# Mutational analysis of a nanobody against an anti-sigma factor antagonist

The target is an anti-sigma factor antagonist from Desulfovibrionaceae, possibly a single domain of it: MELIVTTTGPVTVLKIDGRLDSGSSKELEDKVMGVVTGGATKVVMDFGGVDYINSSGLRVLLMAFQHLKRGGGMLHLCDIKDYMREVFEISGYNELFPIFPDQAQAVAGFKG

The starting binder is a 126-residue nanobody: EVQLVESGGGLVQAGDSLRLSCTASGRTISRRNIAWFRQAPGKEREFVSVILVKFDIADYADSVRGRFSISADSAKNTVYLQMNSLKPEDTAVYYCAVITGFLFLPDLTEDKATHWGQGTQVTVSS

In silico complex, binder last:
């Protein structure tokens, strides 16, 4: 798994490339928690390079959401491909997170 | 409509393994979320394991993680629960169910189930 962290104004963007299995999901968890404890409250996760996720990966998304919400922030998701979209629909995740077509719209979604 | 029948329960010794089966009829399970719950005497029904059959994505209650494994065979329209290293506290009636809604909320609850099997008894003696 490759993970690229960038900032756009007050928004932290995590671009994820590869598979979210048990090992890589731990890596994602550590990075996201580091960003949140560092003060980030507006986080975007870009799934454009993700074509597999297991329960560990889904759990990390929920943990990130809960931590951000507790701190007054929010998690936005973007660039969800057909596989991930169906996983989210079947698991009910599509009702939990704001999901956008791309990073620009996910970042803009914090303006409001 | 889907109908579920559990089988494979029995009396075993602590440390033994047992495999439960949940066979569906009426509709295929290939696009369904199937979960196992269990109810010990005098206790409320609790979540054990869930599988999103299409994607083979599984999760487990902490009390069984590492000991239990859930799998599906879509050709046989059946979900399995492999239970290893069984303990007396695993004694319960085990139910399979069709689950809708959000799977990974803290403690998947039985109110998410739309269809239940009749249950199969598992008894683990010490």

Numbering is sequential along each chain and follows no antibody scheme. The site is largely helical. Binder CDR2 lies against target Tyr83, Glu86, Val87 and Ile90 and extends to Ser55 and Arg59. CDR1 reaches target Glu86 and Ile90, while CDR3 meets Ser91, Gly92 and Leu96. All structures and outcomes here are model-based predictions, untested by experiment.

## 1. Phe55Asp

The Phe55Asp form of the binder is predicted to grip the target far less tightly. The CDR2 phenylalanine rests on target Tyr83, Glu86, Val87 and Ile90, whereas the aspartate candidate has no reliable placement. Replacing a ring with a charge probably spoils the fit to this mostly nonpolar patch.

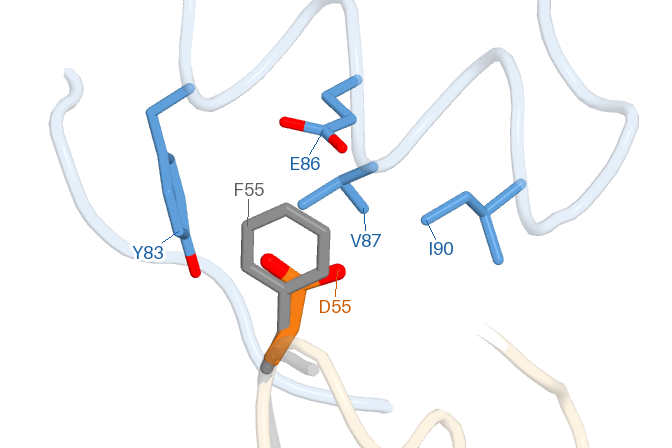
Phe55Asp is overlaid on the earlier pose beside target Tyr83, Glu86, Val87 and Ile90, with the old side chain gray, the new orange and the target blue. The close-ups each come from a single predicted structure, whose polar contacts are dashed; the text goes by what most predictions agree on, which may be fewer bonds.

## 2. Phe102Pro

Introducing Phe102Pro increases predicted affinity. In CDR3, proline keeps phenylalanine's contacts with target Gly92 and Leu96 and adds Tyr93, to which binder Leu103 gains a backbone hydrogen bond. Proline restricts the backbone and may hold the loop in a suitable shape. The mutation is carried forward.

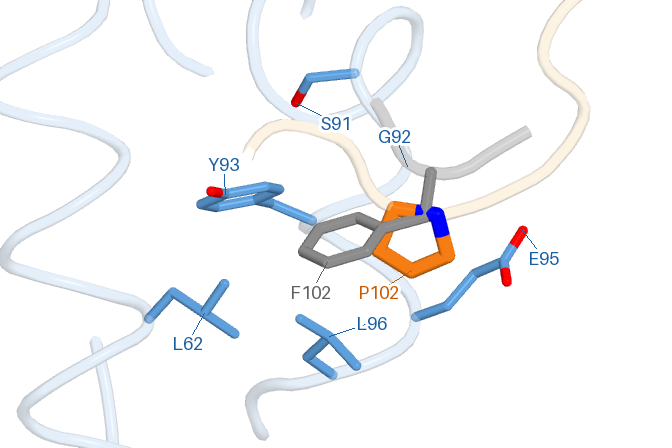
Phe102Pro is shown with target Leu62, Ser91, Gly92, Tyr93, Glu95 and Leu96.

## 3. Asp56Gly

Relative to the best design so far, computed affinity following Asp56Gly is essentially maintained. Neither residue at this CDR2 position engages the target steadily, although neighbouring Phe55 loses contact with target Ile90. Aspartate is retained.

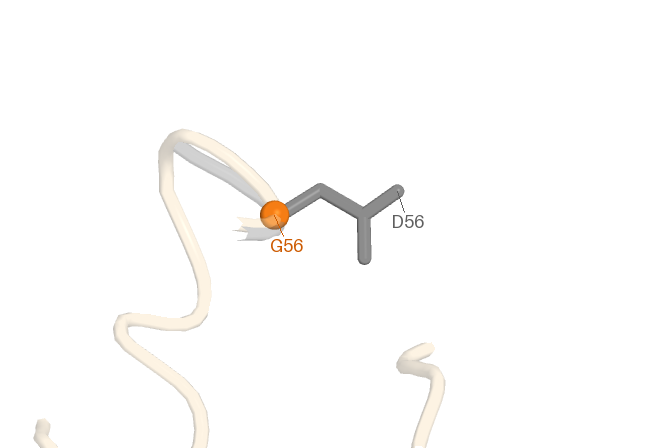
Asp56Gly is shown with no target residue close enough to draw.

## 4. Phe55Arg

The Phe55Arg form is expected to hold the target much more weakly. Arginine could in principle pair with target Glu86, yet no dependable pose emerges. Since either charge fares poorly, the likely requirement is phenylalanine's nonpolar surface against target Tyr83 and Val87.

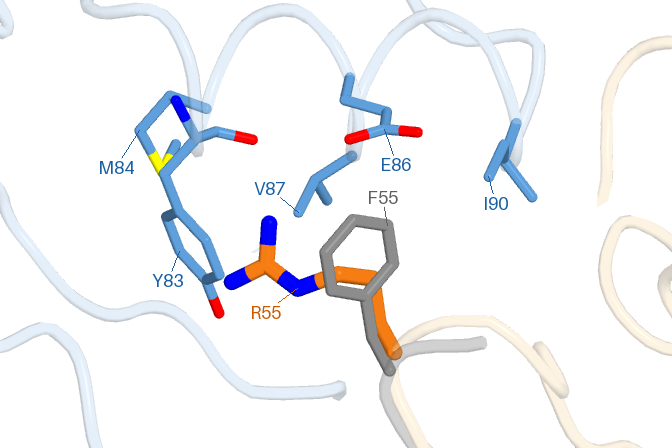
Phe55Arg is overlaid on the earlier pose beside target Tyr83, Met84, Glu86, Val87 and Ile90.

## 5. Leu103Phe

Introducing Leu103Phe decreases modelled affinity. In CDR3, leucine sits against target Ser91 and forms backbone hydrogen bonds with Ser91 and Tyr93. Phenylalanine keeps only the packing, and binder Pro102 trades target Leu96 for Glu95. The ring may shift the loop out of register.

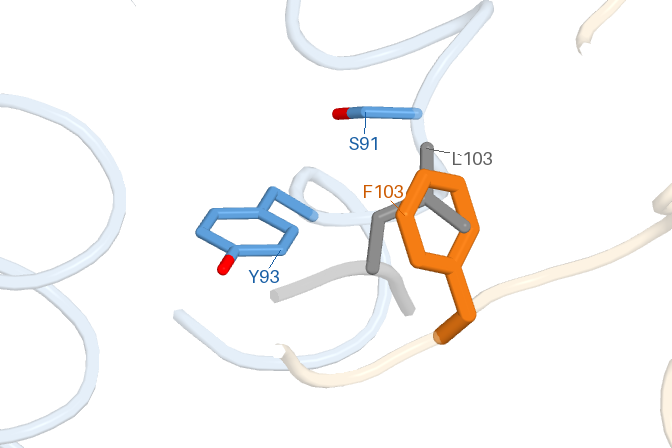
Leu103Phe is shown with target Ser91 and Tyr93.

## 6. Leu103Arg

Predicted affinity following Leu103Arg falls sharply. The backbone bond to target Ser91 survives, but the packing on it and the bond to Tyr93 disappear, and binder Pro102 leaves target Leu96. A long, charged side chain apparently seats the loop poorly.

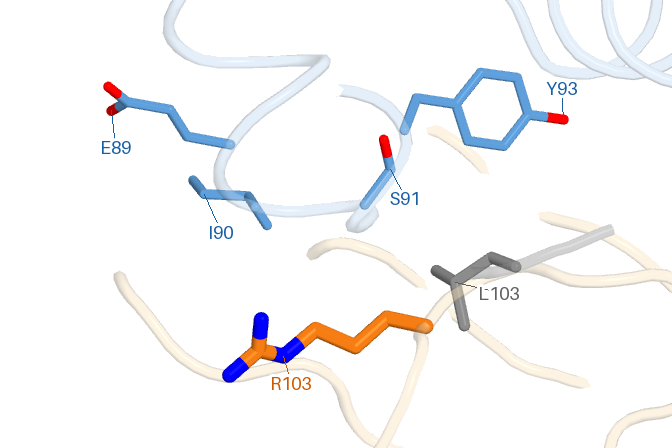
Leu103Arg is shown with target Glu89, Ile90, Ser91 and Tyr93.

## 7. Lys54Arg

The Lys54Arg form is predicted to grip less tightly. Both residues at this CDR2 position lie against target Glu86 and Ile90 and form a salt bridge with Glu86, so the contacts do not explain the decline.

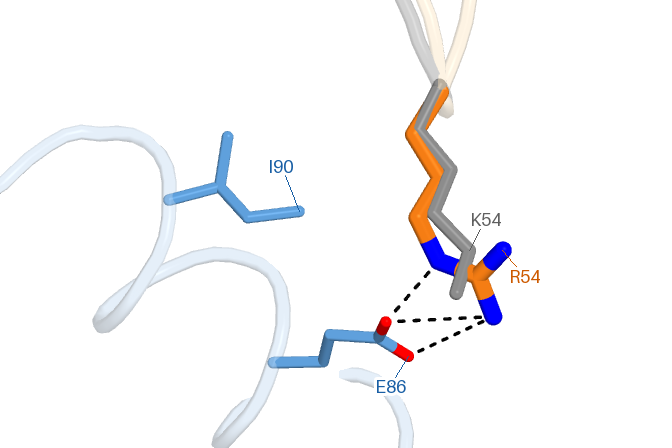
Lys54Arg is shown with target Glu86 and Ile90.

## 8. Leu103Gly

Introducing Leu103Gly lowers computed affinity. Glycine only grazes target Ser91 and lacks leucine's backbone bonds, and new contacts from binder Pro102 to target Glu95 and binder Phe104 to target Ser91 do not compensate. Since removing the side chain also costs, leucine's particular shape probably helps position the backbone.

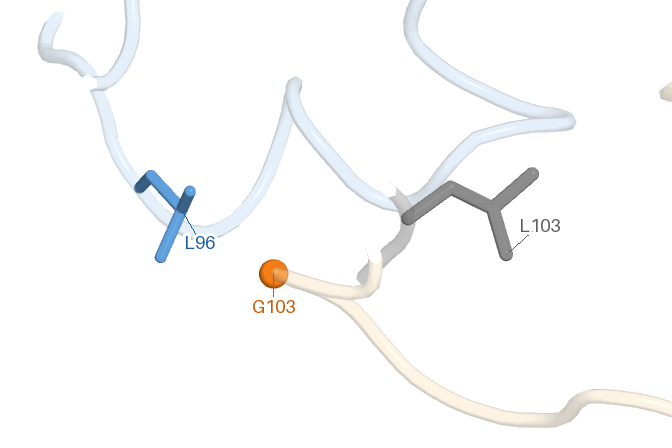
Leu103Gly is shown near target Leu96, with the old binder overlaid on the new pose.

## 9. Arg31Thr

Expected affinity following Arg31Thr decreases. The CDR1 arginine forms a salt bridge with target Glu86 and leans on Ile90, while threonine makes no lasting contact. It presumably lacks the necessary reach and charge.

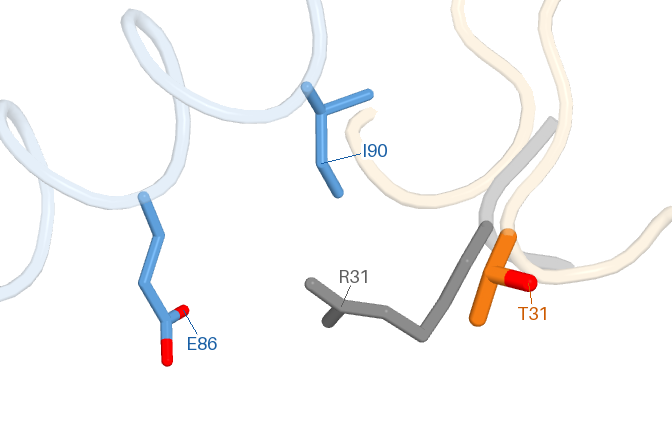
Arg31Thr is shown with target Glu86 and Ile90.

## 10. Leu105Pro

The Leu105Pro form is modelled as binding more weakly. Either residue only brushes target Arg59 and Leu62, suggesting an indirect effect through the shape of CDR3. Binder Phe104 gains contact with target Tyr93, but Leu103 loses its bond to that residue, and binder Ile57 leaves target Asn54.

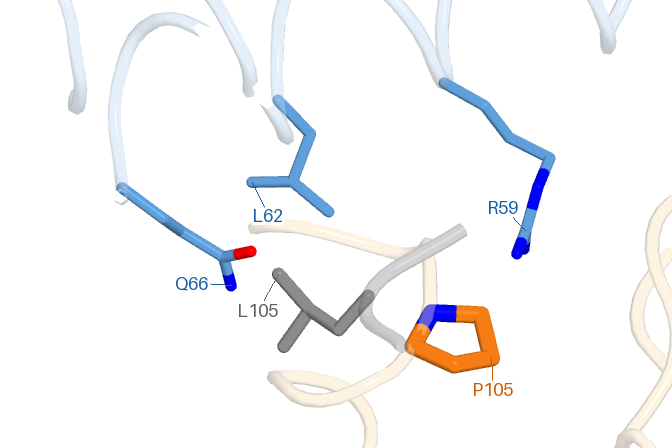
Leu105Pro is shown with target Arg59, Leu62 and Gln66.

## 11. Ile34Val

Introducing Ile34Val raises predicted affinity. Neither side chain at this CDR1 position touches the target consistently, so the contacts leave the gain unexplained. Valine joins Pro102 in the best design so far.

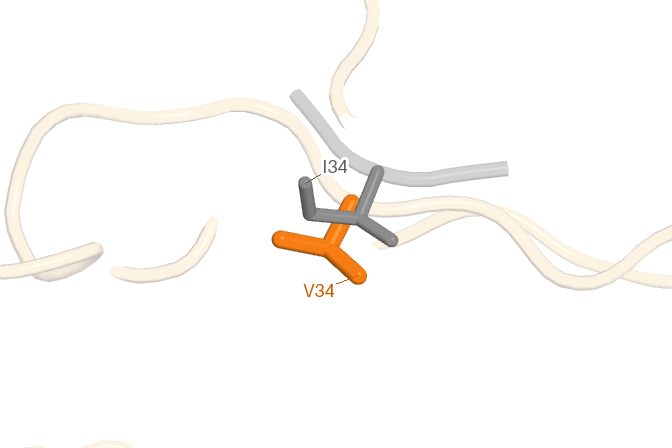
Ile34Val is shown with no target residue close enough to draw.

## 12. Leu103His

Computed affinity following Leu103His drops steeply. Histidine stays against target Ser91 but gives up the backbone bonds to Ser91 and Tyr93. Every replacement tried here loses the Tyr93 bond, and the charged or polar side chains fare worst, suggesting that the position suits an aliphatic residue.

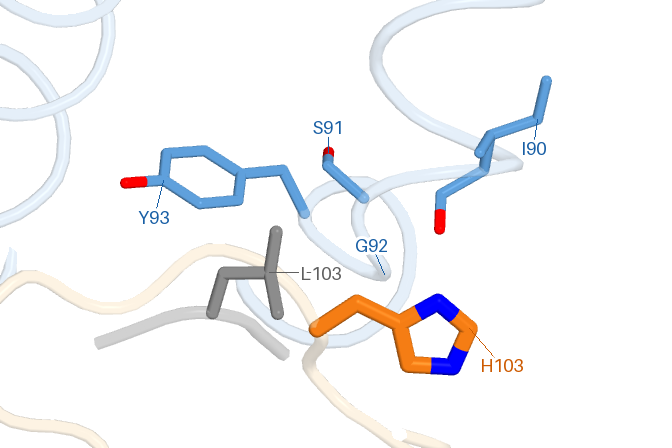
Leu103His is shown with target Ile90, Ser91, Gly92 and Tyr93.

## 13. Asn33Trp

The Asn33Trp form is predicted to grip more tightly. The CDR1 asparagine hydrogen-bonds to the backbone of target Ile90, whereas tryptophan packs against Leu58 and Ile90 and bonds to Ser91. Its indole plausibly helps by combining a broad nonpolar face with a hydrogen-bond donor.

Other contacts adjust around it. Binder Arg31 gains target Ile90 as Lys54 and Phe55 release it, binder Leu52 exchanges target Ser91 for Val87, and framework Tyr60 gains a backbone bond to target Arg59. The mutation is carried forward.

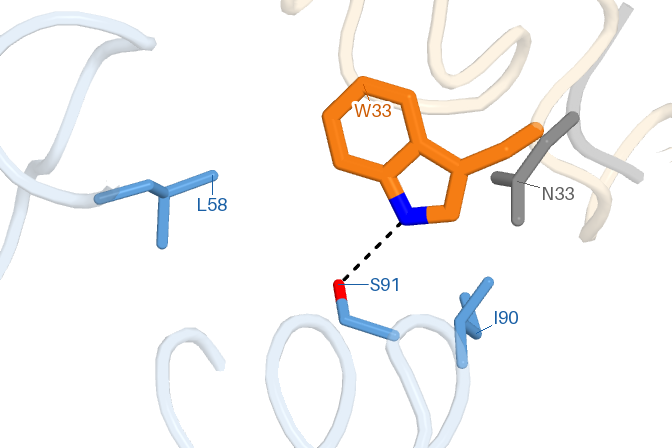
Asn33Trp is shown with target Leu58, Ile90 and Ser91.

## 14. Trp33Gln

Introducing Trp33Gln reduces modelled affinity. Glutamine bonds to the backbone of target Ile90 and Ser91 but loses the packing on Leu58 and Ile90. Most of the surrounding adjustments reverse, and binder Phe104 leaves target Leu62. Together with asparagine, this suggests that hydrogen bonding cannot replace the ring's bulk.

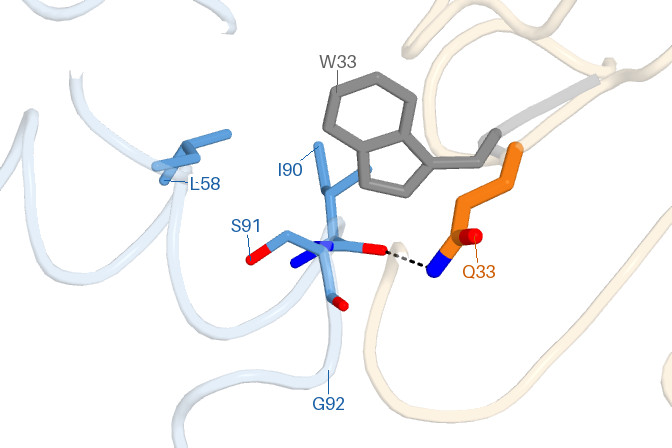
Trp33Gln is shown with target Leu58, Ile90, Ser91 and Gly92.

## 15. Arg32Lys

Predicted affinity following Arg32Lys stays about the same. Both side chains are positive and only skim target Ile90, consistent with a peripheral role in CDR1. Arginine is retained.

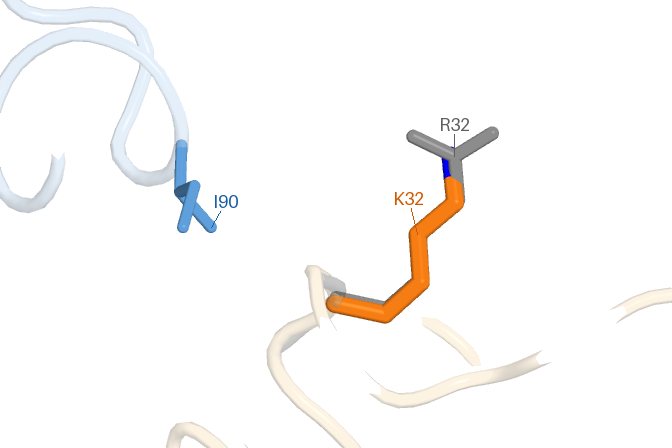
Arg32Lys is shown with target Ile90.

## 16. Ile99Leu

The Ile99Leu form is expected to grip about as tightly. Neither isomer at this CDR3 position makes steady target contact. Binder Leu105 gains contact with target Leu58, while binder Tyr60 loses its bond to target Arg59. The mutation is not kept.

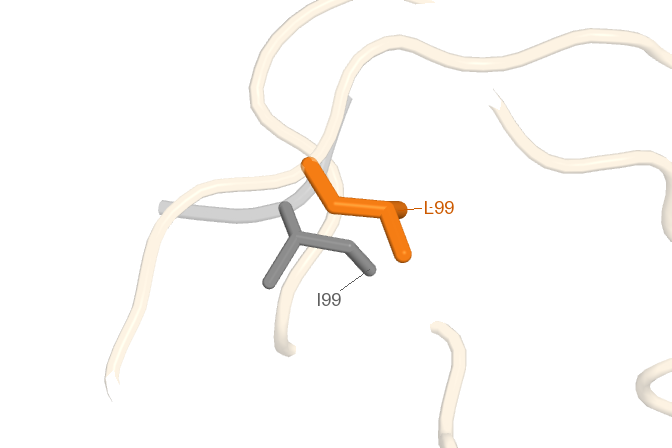
Ile99Leu is shown with no target residue close enough to draw.

## 17. Leu105Met

Introducing Leu105Met greatly decreases computed affinity. Leucine now rests on target Arg59, whereas methionine packs against Ser55 and makes a backbone bond to Arg59. Binder Tyr60 loses its bond to target Arg59, Leu103 its bond to target Ser91, and Phe104 its contact with target Leu96. As with proline, replacing this leucine appears to unsettle the neighbouring CDR3 residues.

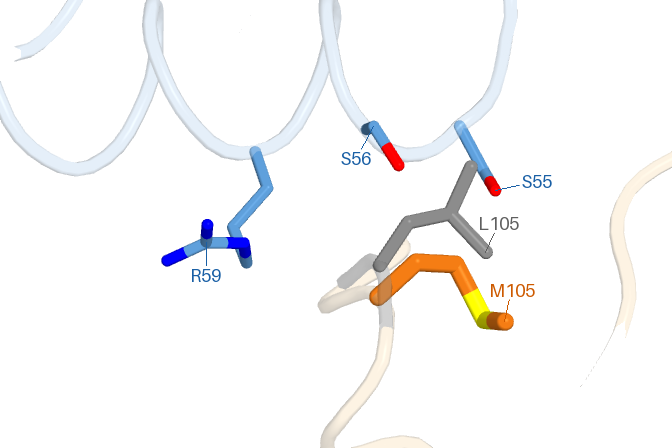
Leu105Met is shown with target Ser55, Ser56 and Arg59, with the old binder overlaid on the new pose.

## The resulting design and the target's preferences

The best design overall is candidate 13, which carries Asn33Trp, Ile34Val and Phe102Pro: EVQLVESGGGLVQAGDSLRLSCTASGRTISRRWVAWFRQAPGKEREFVSVILVKFDIADYADSVRGRFSISADSAKNTVYLQMNSLKPEDTAVYYCAVITGPLFLPDLTEDKATHWGQGTQVTVSS

Its interface is modelled with confidence, and it is predicted to bind far better than the starting nanobody.

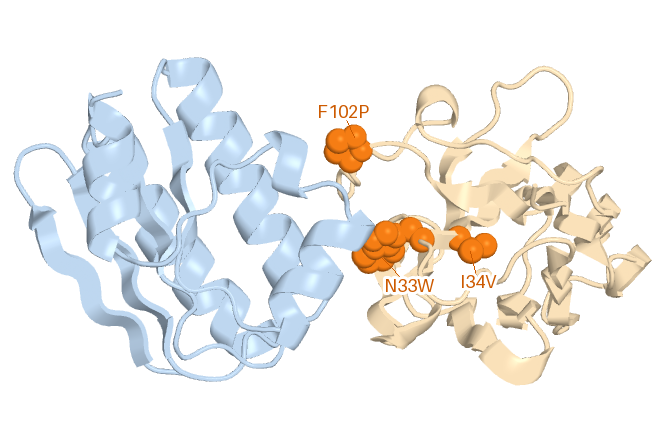
The final complex has the target in pale blue, the binder in pale orange and the mutated side chains as orange spheres.

The predictions favor nonpolar cover for the target's hydrophobic surface, with binder Phe55 on target Tyr83 and Val87, and binder Trp33 on target Leu58 and Ile90. Beside these, target Glu86 favors positive partners, supplied by binder Arg31 and Lys54. In CDR3, the preferred combination is proline at 102 with leucines at 103 and 105, which appears to align the binder's backbone with target Ser91 and Tyr93.

Away from the target, valine is favored over isoleucine at binder position 34, while positions 32, 56 and 99 tolerate the mutations tried. Binder Leu52, Ile57, Ala58, Asp59, Tyr60, Phe104 and Pro106 also contact the target, but their preferences remain untested.

The predictions argue against charge at binder position 55, smaller polar residues at 33, threonine at 31 and arginine at 54. They also disfavor every replacement tried for Leu103 and Leu105, even one as conservative as methionine at 105.